A binder for this site on aspartate racemase from Gammaproteobacteria faces a mixed chemical problem. A loop presents nonpolar side chains alongside exposed backbone groups, and the neighbouring helices carry both positive and negative charges. The binder, here a nanobody, has to cover the nonpolar surface while finding partners for the polar groups it buries.

Target sequence: MSSLIGILGGMGPLATVDFVTKIINQTPATRDQDHLPLLVHSVPQIPDRTACLLENKESPLKALLQGLNTLISGGAGCIAIPCNTAHYWYEPLAKASSVPILHIARACAEALAQEKVTSVGLLATDGTLKAGFYARELAESGIRLTIPEATLQRRVMEGIYLVKSGSVEQGARLLDDCMAEMLELGVDRVILGCTEIPFALDTIGSAHASLGMDATKALAAACVQWHHNRQMAVAVAVAA

Starting nanobody: EVQLVESGGGLVQAGGSLRLSCVASGIRISYNHLAWYRQPPGNERDWVATINFAKTEYADSVKGRFTVSRDNAKNTLYLQMNSLEPEDTATYYCWDWYRPIWGQGTLVTVSS

The predicted pose of the binder on its target:
């Protein structure tokens, strides 16, 4: 059984580099050999996930399946996909995969359950909310989800687009206000379900940032845990 | 504490049936890439069956005789073994590849 982690990235390319950094930073290591073996397949050509879901544009599924097959053929023992919206296609990808695919929302839900959190908000794109996988995974872990009402969600979308378009400080201030409003609803934590949100909050030094659950960081932690468990499972099988 | 615990093993006559259970504690059992393996005395672990969502696959040696299923509400993976033969004698392990974790094993002995 392979201990190699396949990363299907390029959605976006900088988010993929950020994800690898978060894996490294969360790995307990005193030498290079303590780090996770990774195969990174960065495919920025994968059709836009949000455009497919919201504008009925070209589906990314075929390109996602091709990228998955490349990683499996490369010897990956499990797959991680550092893109929230791509998890809309989790089920057909998992059905086609001969190895497990770690789920970003399940990683969040399990991390929150370990912290004994029972009530969370979610800040994400309309596409991620429409996809419904956060609600499903959180319910499986017994965690109550509060999503923004329509007026707040429009401001979340505006903040995300401002950051994407280069108006980072303006977008960050708007997203920080959205974060504060979610916290005022009485949730224990807020899942940051879009790469722009943790970046924006960090840029302005938000006082709310510590109550965020960065979904990319949670998935990276799941990769580290997967590798640890894999090494322990080999040791047990050999000793028997 | 996170564990997978198999049960339902025992001594059975050739042609008999057993149902094995694998119960997870401390974690929710994965929906995908759950498997049964077996280790005959003095041999390596051999793949028996895999379940992923509704899709199942079986080793040729057990196809038609063994059935894998799961109950997510009970956090349990099952192996129904029918028409057992002496060659099926092994310690049976459940495997959750998503985590990856082995179960503790349950011994099945099939007598002639």
């Amino acid at each position: 059984m392979s201990s190699l982690i396949g990363i299907l990235g390029g959605m976006g390319p900088l988010a993929t580099v950020d994800f690898v950094t978060k894996i490294i930073n969360q790995t307990p290591a005193t030498r290079d050999q303590d780090h996770l073996p990774l195969l990174v397949h960065s495919v920025p050509q994968i059709p836009d996930r949000t455009a497919c879901l919201l504008e009925n544009k070209e589906s990314p599924l075929k390109a996602l399946l091709q990228g998955l097959n490349t990683l499996i053929s490369g010897g990956a023992g499990c797959i991680a996909i550092p893109c929230n919206t791509a998890h809309y296609w989790y089920e057909p990808l998992a059905k086609a995969s001969s190895v497990p695919i770690l789920h970003i929302a399940r990683a969040c839900a399990e991390a929150l359950a370990q912290e004994k959190v029972t009530s969370v908000g979610l800040l994400a794109t309309d596409g991620t909310l429409k996809a419904g996988f956060y609600a499903r995974e959180l319910a499986e872990s017994g965690i109550r989800l509060t999503i923004p009402e329509a007026t707040l969600q429009r401001r979340v979308m505006e903040g995300i687009y401002l950051v994407k378009s280069g108006s980072v400080e303006q977008g960050a201030r708007l997203l920080d206000d959205c974060m504060a409003e979610m916290l005022e609803l009485g949730v224990d934590r807020v899942i940051l379900g879009c790469t722009e949100i943790p970046f924006a909050l960090d840029t302005i030094g938000s006082a709310h940032a510590s109550l965020g659950m960065d979904a990319t960081k949670a998935l990276a932690a799941a990769c580290v845990q997967w590798h640890h468990n894999r090494q322990m499972a080999v040791a047990v099988a050999v000793a028997a | 504490e996170v564990q997978l615990v198999e049960s339902g093993g025992g001594l059975v006559q050739a042609g008999g049936s057993l149902r094995l259970s694998c119960v997870a504690s401390g974690i929710r059992i994965s929906y995908n890439h759950l498997a049964w393996y077996r280790q005959p005395p003095g041999n390596e672990r051999d793949w028996v069956a895999t379940i992923n969502f509704a899709k199942t696959e079986y080793a040729d040696s057990v196809k038609g005789r063994f059935t894998v299923s799961r109950d997510n509400a009970k956090n349990t993976l099952y192996l129904q073994m029918n028409s057992l033969e002496p060659e099926d004698t092994a310690t049976y392990y459940c495997w959750d590849w998503y985590r990856p974790i082995w179960g503790q094993g349950t011994l099945v002995t099939v007598s002639s």

All structures and outcomes here are computed predictions, and real binding may differ. Residues are numbered sequentially along each chain, without an antibody numbering scheme.

## Tyrosine 31 to histidine

In the binder's first recognition loop, CDR1, Tyr31 only grazes target Arg106 and Glu140. Relative to the starting design, histidine here makes the predicted interaction stronger. His31 holds no steady target contact, so the contacts do not explain the gain. This variant becomes the running best.

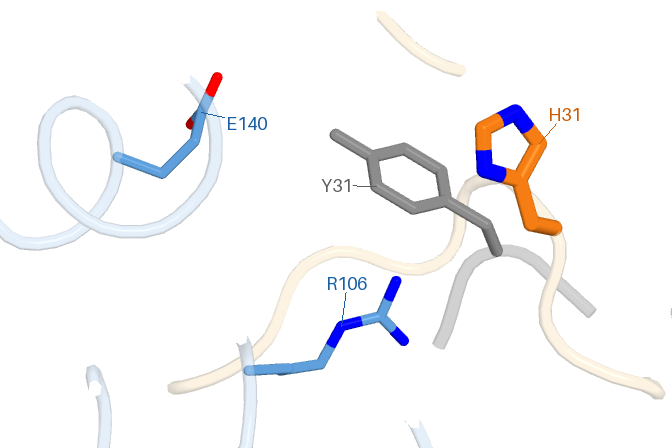
Tyrosine 31 to histidine, with the old side chain gray, the new one orange, and target Arg106 and Glu140 blue. Throughout, dashed lines are the polar contacts of just the one model drawn; only those that persist from model to model count as bonds in the text.

## Tyrosine 98 to arginine

Binder Tyr98, in CDR3, lies against target Pro100, Leu102 and Arg106 and hydrogen bonds to the backbone of His103. Given arginine instead, the binder is expected to bind far worse. No reliable binding arrangement emerges, perhaps because a flexible cation beside target Arg106 cannot reproduce tyrosine's fit. Tyr98 stays.

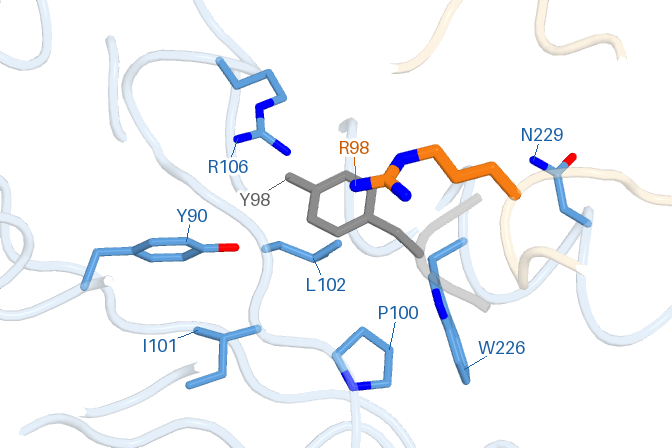
Tyrosine 98 to arginine, overlaid on the earlier pose, with target Pro100, Leu102 and Arg106.

## Tyrosine 98 to threonine, proline 100 to alanine

This variant replaces both Tyr98 and binder Pro100, which rests on target Trp226, Asn229 and Arg230. The predicted loss of affinity is large, and neither change is kept. The binder cannot be placed with confidence. Both side chains shrink and may lose packing, but this variant alone cannot apportion the blame.

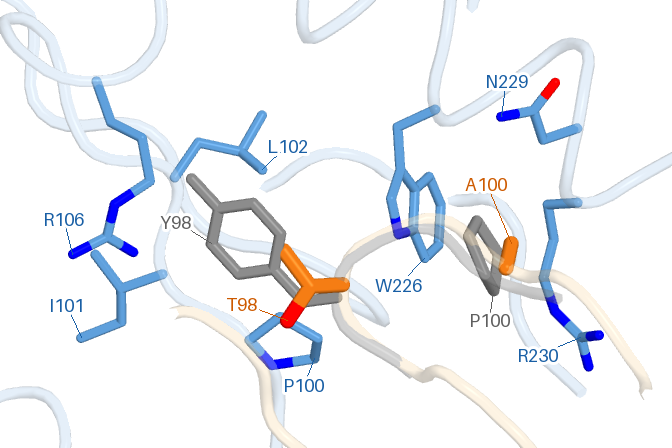
Tyrosine 98 to threonine and proline 100 to alanine, with target Leu102, Arg106, Trp226 and Arg230.

## Tyrosine 98 to phenylalanine

Phenylalanine keeps the ring that meets target Leu102 and Arg106 but lacks the hydroxyl. Were the binder to take on this change, the predicted result would be a severe loss of binding. The modelled complex becomes uncertain, suggesting that the hydroxyl's bond to the target's His103 backbone helps anchor CDR3. Tyrosine is retained.

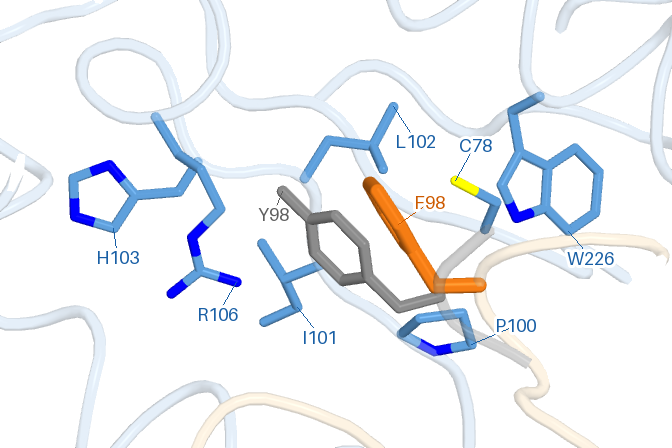
Tyrosine 98 to phenylalanine, overlaid on the earlier pose, with target Leu102, His103 and Arg106.

## Arginine 28 to methionine

In the running best, Arg28 of CDR1 leans on target Glu140 and forms a salt bridge with it. The change to methionine seems, in the prediction, to hurt badly and is dropped. No dependable pose remains. Methionine is long but neutral, so the missing charge is a likely cause.

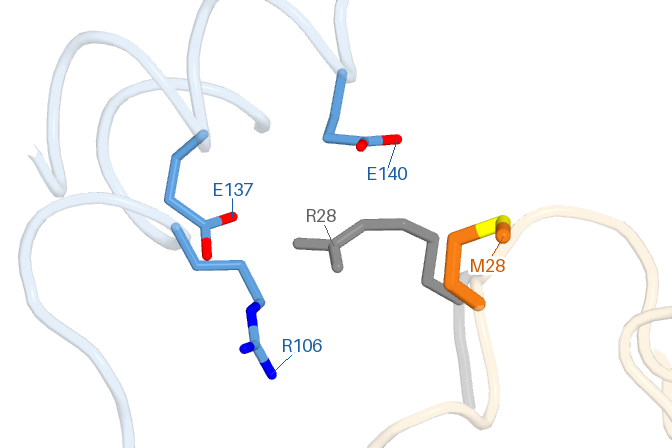
Arginine 28 to methionine, overlaid on the earlier pose, with target Arg106, Glu137 and Glu140.

## Tyrosine 98 to serine

Serine puts a small alcohol in place of the phenol that reaches target His103. Relative to the running best, it makes the computed interaction much weaker, and Tyr98 stays. The binder's position is unresolved; a hydroxyl on so short a side chain probably cannot span the distance, and the ring's packing is gone.

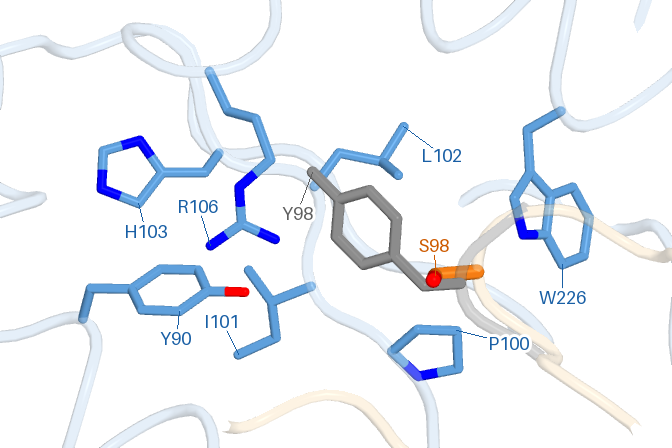
Tyrosine 98 to serine, overlaid on the earlier pose, with target Leu102, His103 and Arg106.

## Phenylalanine 53 to methionine

Binder Phe53, in CDR2, sits against Ala94 and Lys95 on a target helix. If given methionine, the binder is predicted to bind far worse, so the change is discarded. There is no trustworthy complex to inspect, but a flexible chain may cover this helix less well than a flat ring.

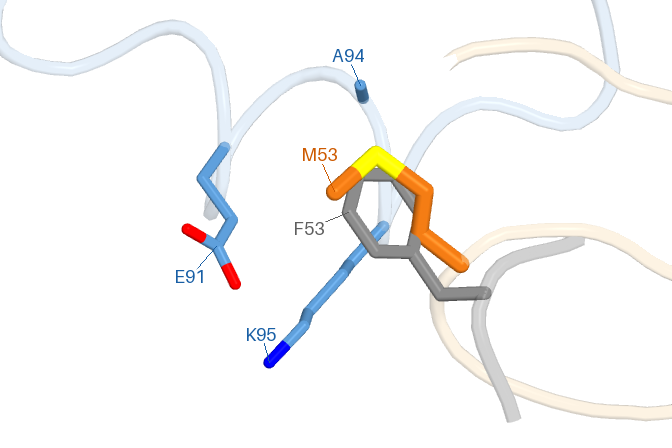
Phenylalanine 53 to methionine, overlaid on the earlier pose, with target Glu91, Ala94 and Lys95.

## Phenylalanine 53 to isoleucine, tyrosine 98 to asparagine

Two binder rings are replaced together, one facing target Ala94 and Lys95, the other Pro100, Leu102 and Arg106. The variant shows a large predicted loss of affinity and is set aside. Its docking is uncertain. Earlier results at both positions suggest that either change could be responsible.

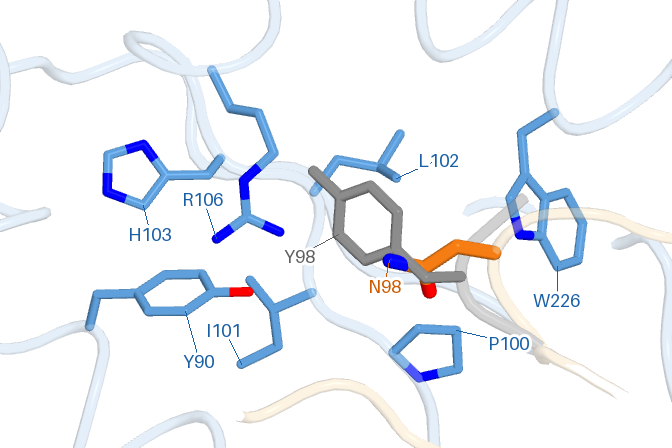
Tyrosine 98 to asparagine, overlaid on the earlier pose, with target Leu102, His103 and Arg106.

## Lysine 55 to serine, tryptophan 97 to glycine

Lys55 in CDR2 has no stable target contact. Trp97 in CDR3 touches target Met1, Ser98, Val99 and Pro100, and its backbone hydrogen bonds to Trp226. Were the binder to take both changes, the expected result would be improved binding, and the pair joins the running best.

Ser55 likewise has no stable contact, and Gly97 merely brushes target Pro100 and Trp226. Binder His31 gains a hydrogen bond to target Glu140, while binder Asn52 loses its bonds to the target backbone at Ala94 and Ser97. These contacts do not readily explain the gain, and neither change can be credited alone.

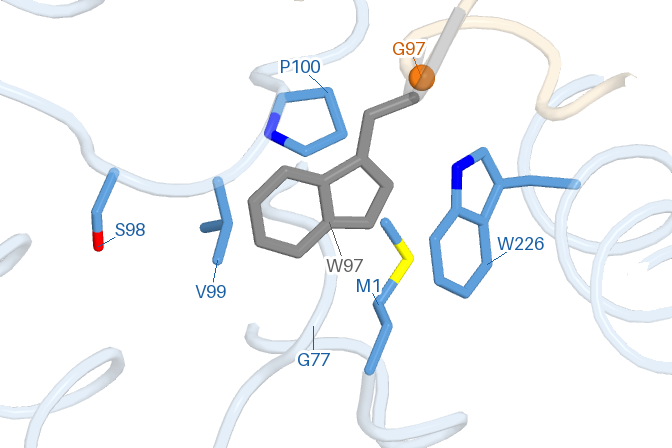
Tryptophan 97 to glycine, with target Met1, Ser98, Val99, Pro100 and Trp226.

## Arginine 99 to lysine

Arg99 in CDR3 forms a salt bridge with target Glu110, and its backbone bonds to Asn229. The change to lysine seems to hurt predicted binding greatly, so Arg99 remains. No convincing pose is found. Since the charge is preserved, arginine's reach or its planar set of hydrogen bond donors probably matters.

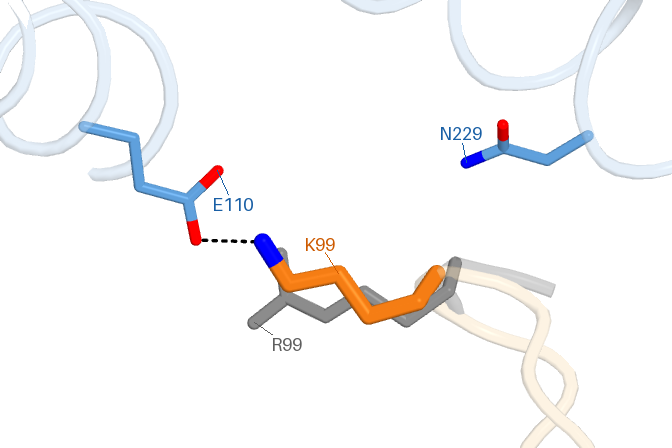
Arginine 99 to lysine, with target Glu110 and Asn229.

## Asparagine 52 to lysine

Asn52 in CDR2 now has no persistent target contact. Relative to the running best, lysine makes the modelled interaction neither clearly stronger nor weaker, and it is not adopted. Lys52 bonds to the target backbone at Lys95 and Ser97, while binder Asn32 and Gly97 gain bonds to target Tyr90 and Trp226, respectively. The new bonds may only repay the cost of displacing water.

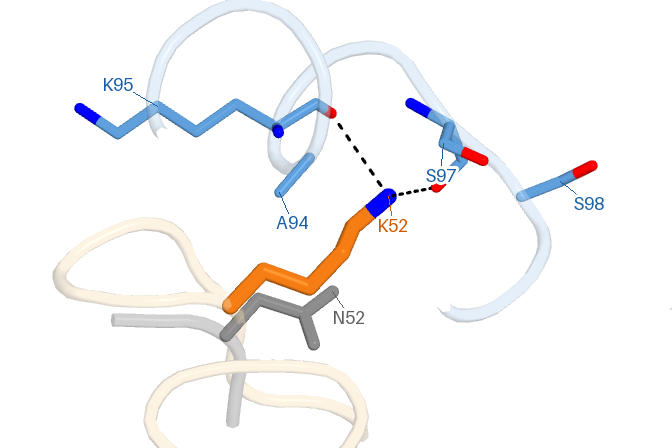
Asparagine 52 to lysine, with target Ala94, Lys95, Ser97 and Ser98.

## Histidine 33 to tyrosine

His33 in CDR1 nestles against target Ser98, Val99 and Pro100 and bonds to the Val99 backbone. Given tyrosine, the binder is expected to bind much worse. Tyr33 keeps that bond and loses only the Ser98 packing, which hardly explains so large an effect; the bigger ring may fit the loop poorly. His33 stays.

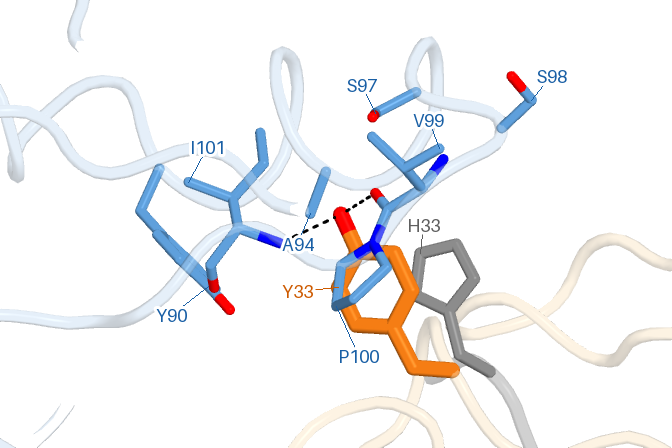
Histidine 33 to tyrosine, with target Ser98, Val99 and Pro100.

## Tyrosine 98 to valine

Binder Tyr98 now contacts target Leu102 and Arg106, bonding to His103 through its side chain and to Trp226 through its backbone. The valine variant brings a steep loss of predicted affinity and is rejected. It has no well-defined pose, presumably because valine offers neither the reach nor the hydroxyl.

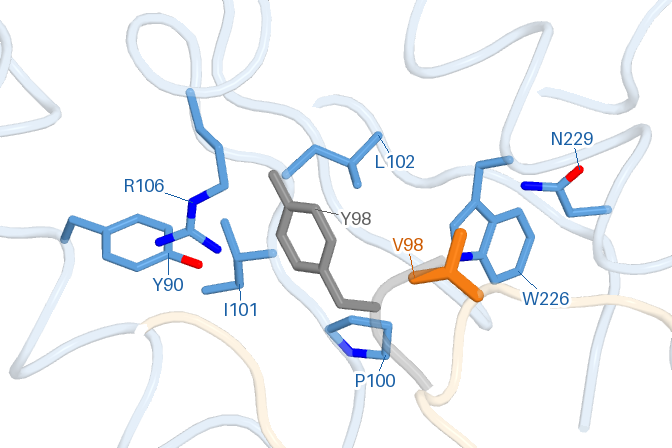
Tyrosine 98 to valine, overlaid on the earlier pose, with target Leu102, Arg106 and Trp226.

## Proline 100 to alanine

Binder Pro100, against target Trp226, Asn229 and Arg230, is now changed alone. Were the binder to take alanine, predicted binding would be about the same, so proline remains. Ala100 touches the same residues, and binder Asn32, Asn52 and Gly97 gain hydrogen bonds to the target. The proline ring appears dispensable, which points to Thr98 as the problem in the earlier pairing, although the background has since changed.

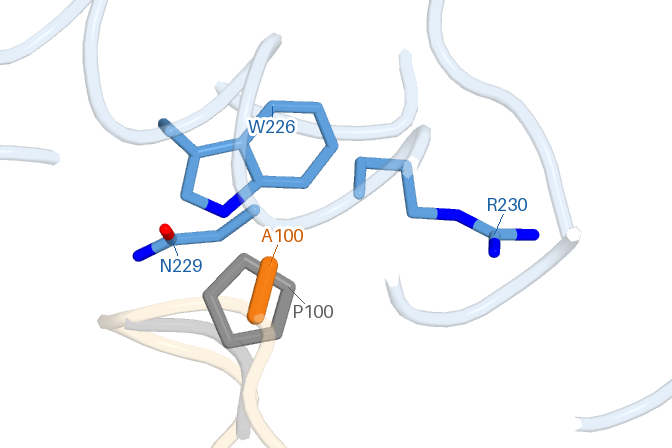
Proline 100 to alanine, with target Trp226, Asn229 and Arg230.

## Phenylalanine 53 to tyrosine

Binder Phe53 currently covers target Glu91, Ala94 and Lys95. The change to tyrosine seems to help predicted binding and is kept. Tyr53 covers the same residues. Binder Asn52 regains its bond to the target's Ala94 backbone and the Gly97 backbone bonds to target Trp226, while His31 lets go of target Glu140. The ring probably preserves packing, and the hydroxyl may suit the charged surroundings, though it makes no identified bond.

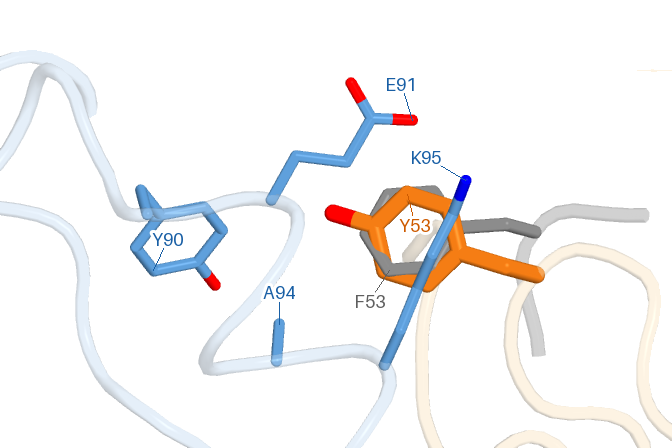
Phenylalanine 53 to tyrosine, with target Glu91, Ala94 and Lys95.

## What the site favors

The best design carries His31, Tyr53, Ser55 and Gly97. It is predicted to bind far better than the starting nanobody, with a confidently modelled interface.

Final sequence: EVQLVESGGGLVQAGGSLRLSCVASGIRISHNHLAWYRQPPGNERDWVATINYASTEYADSVKGRFTVSRDNAKNTLYLQMNSLEPEDTATYYCWDGYRPIWGQGTLVTVSS

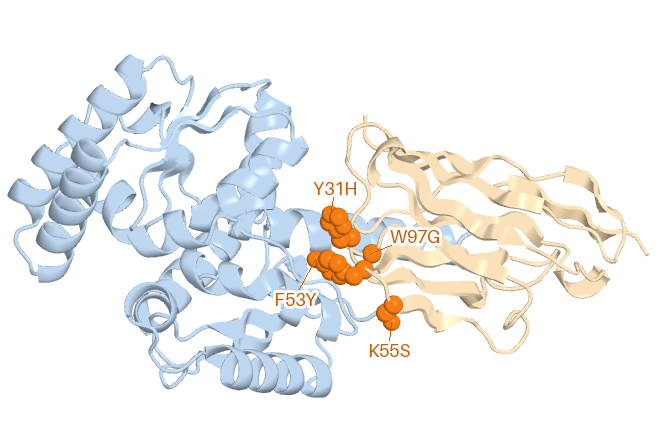
The final complex, with the target pale blue, the binder pale orange, and side chains that differ from the start as orange spheres.

The predictions favor tyrosine at binder position 98, packed against the target and bonded to its His103 backbone; even phenylalanine fares poorly there. They favor histidine over tyrosine at 33, against the same target loop, and an aromatic ring at 53, preferably tyrosine, on the helix bearing Ala94 and Lys95. They also favor two binder arginines: Arg28 facing target Glu137 or Glu140, and Arg99 facing target Glu110.

There is more latitude elsewhere in the binder. Position 31 prefers histidine to tyrosine, 52 accepts lysine, 100 accepts alanine, and 97 can be glycine, at least alongside Ser55. The predictions argue against replacing Tyr98, enlarging His33, removing the ring at 53, neutralizing Arg28 or substituting lysine for Arg99.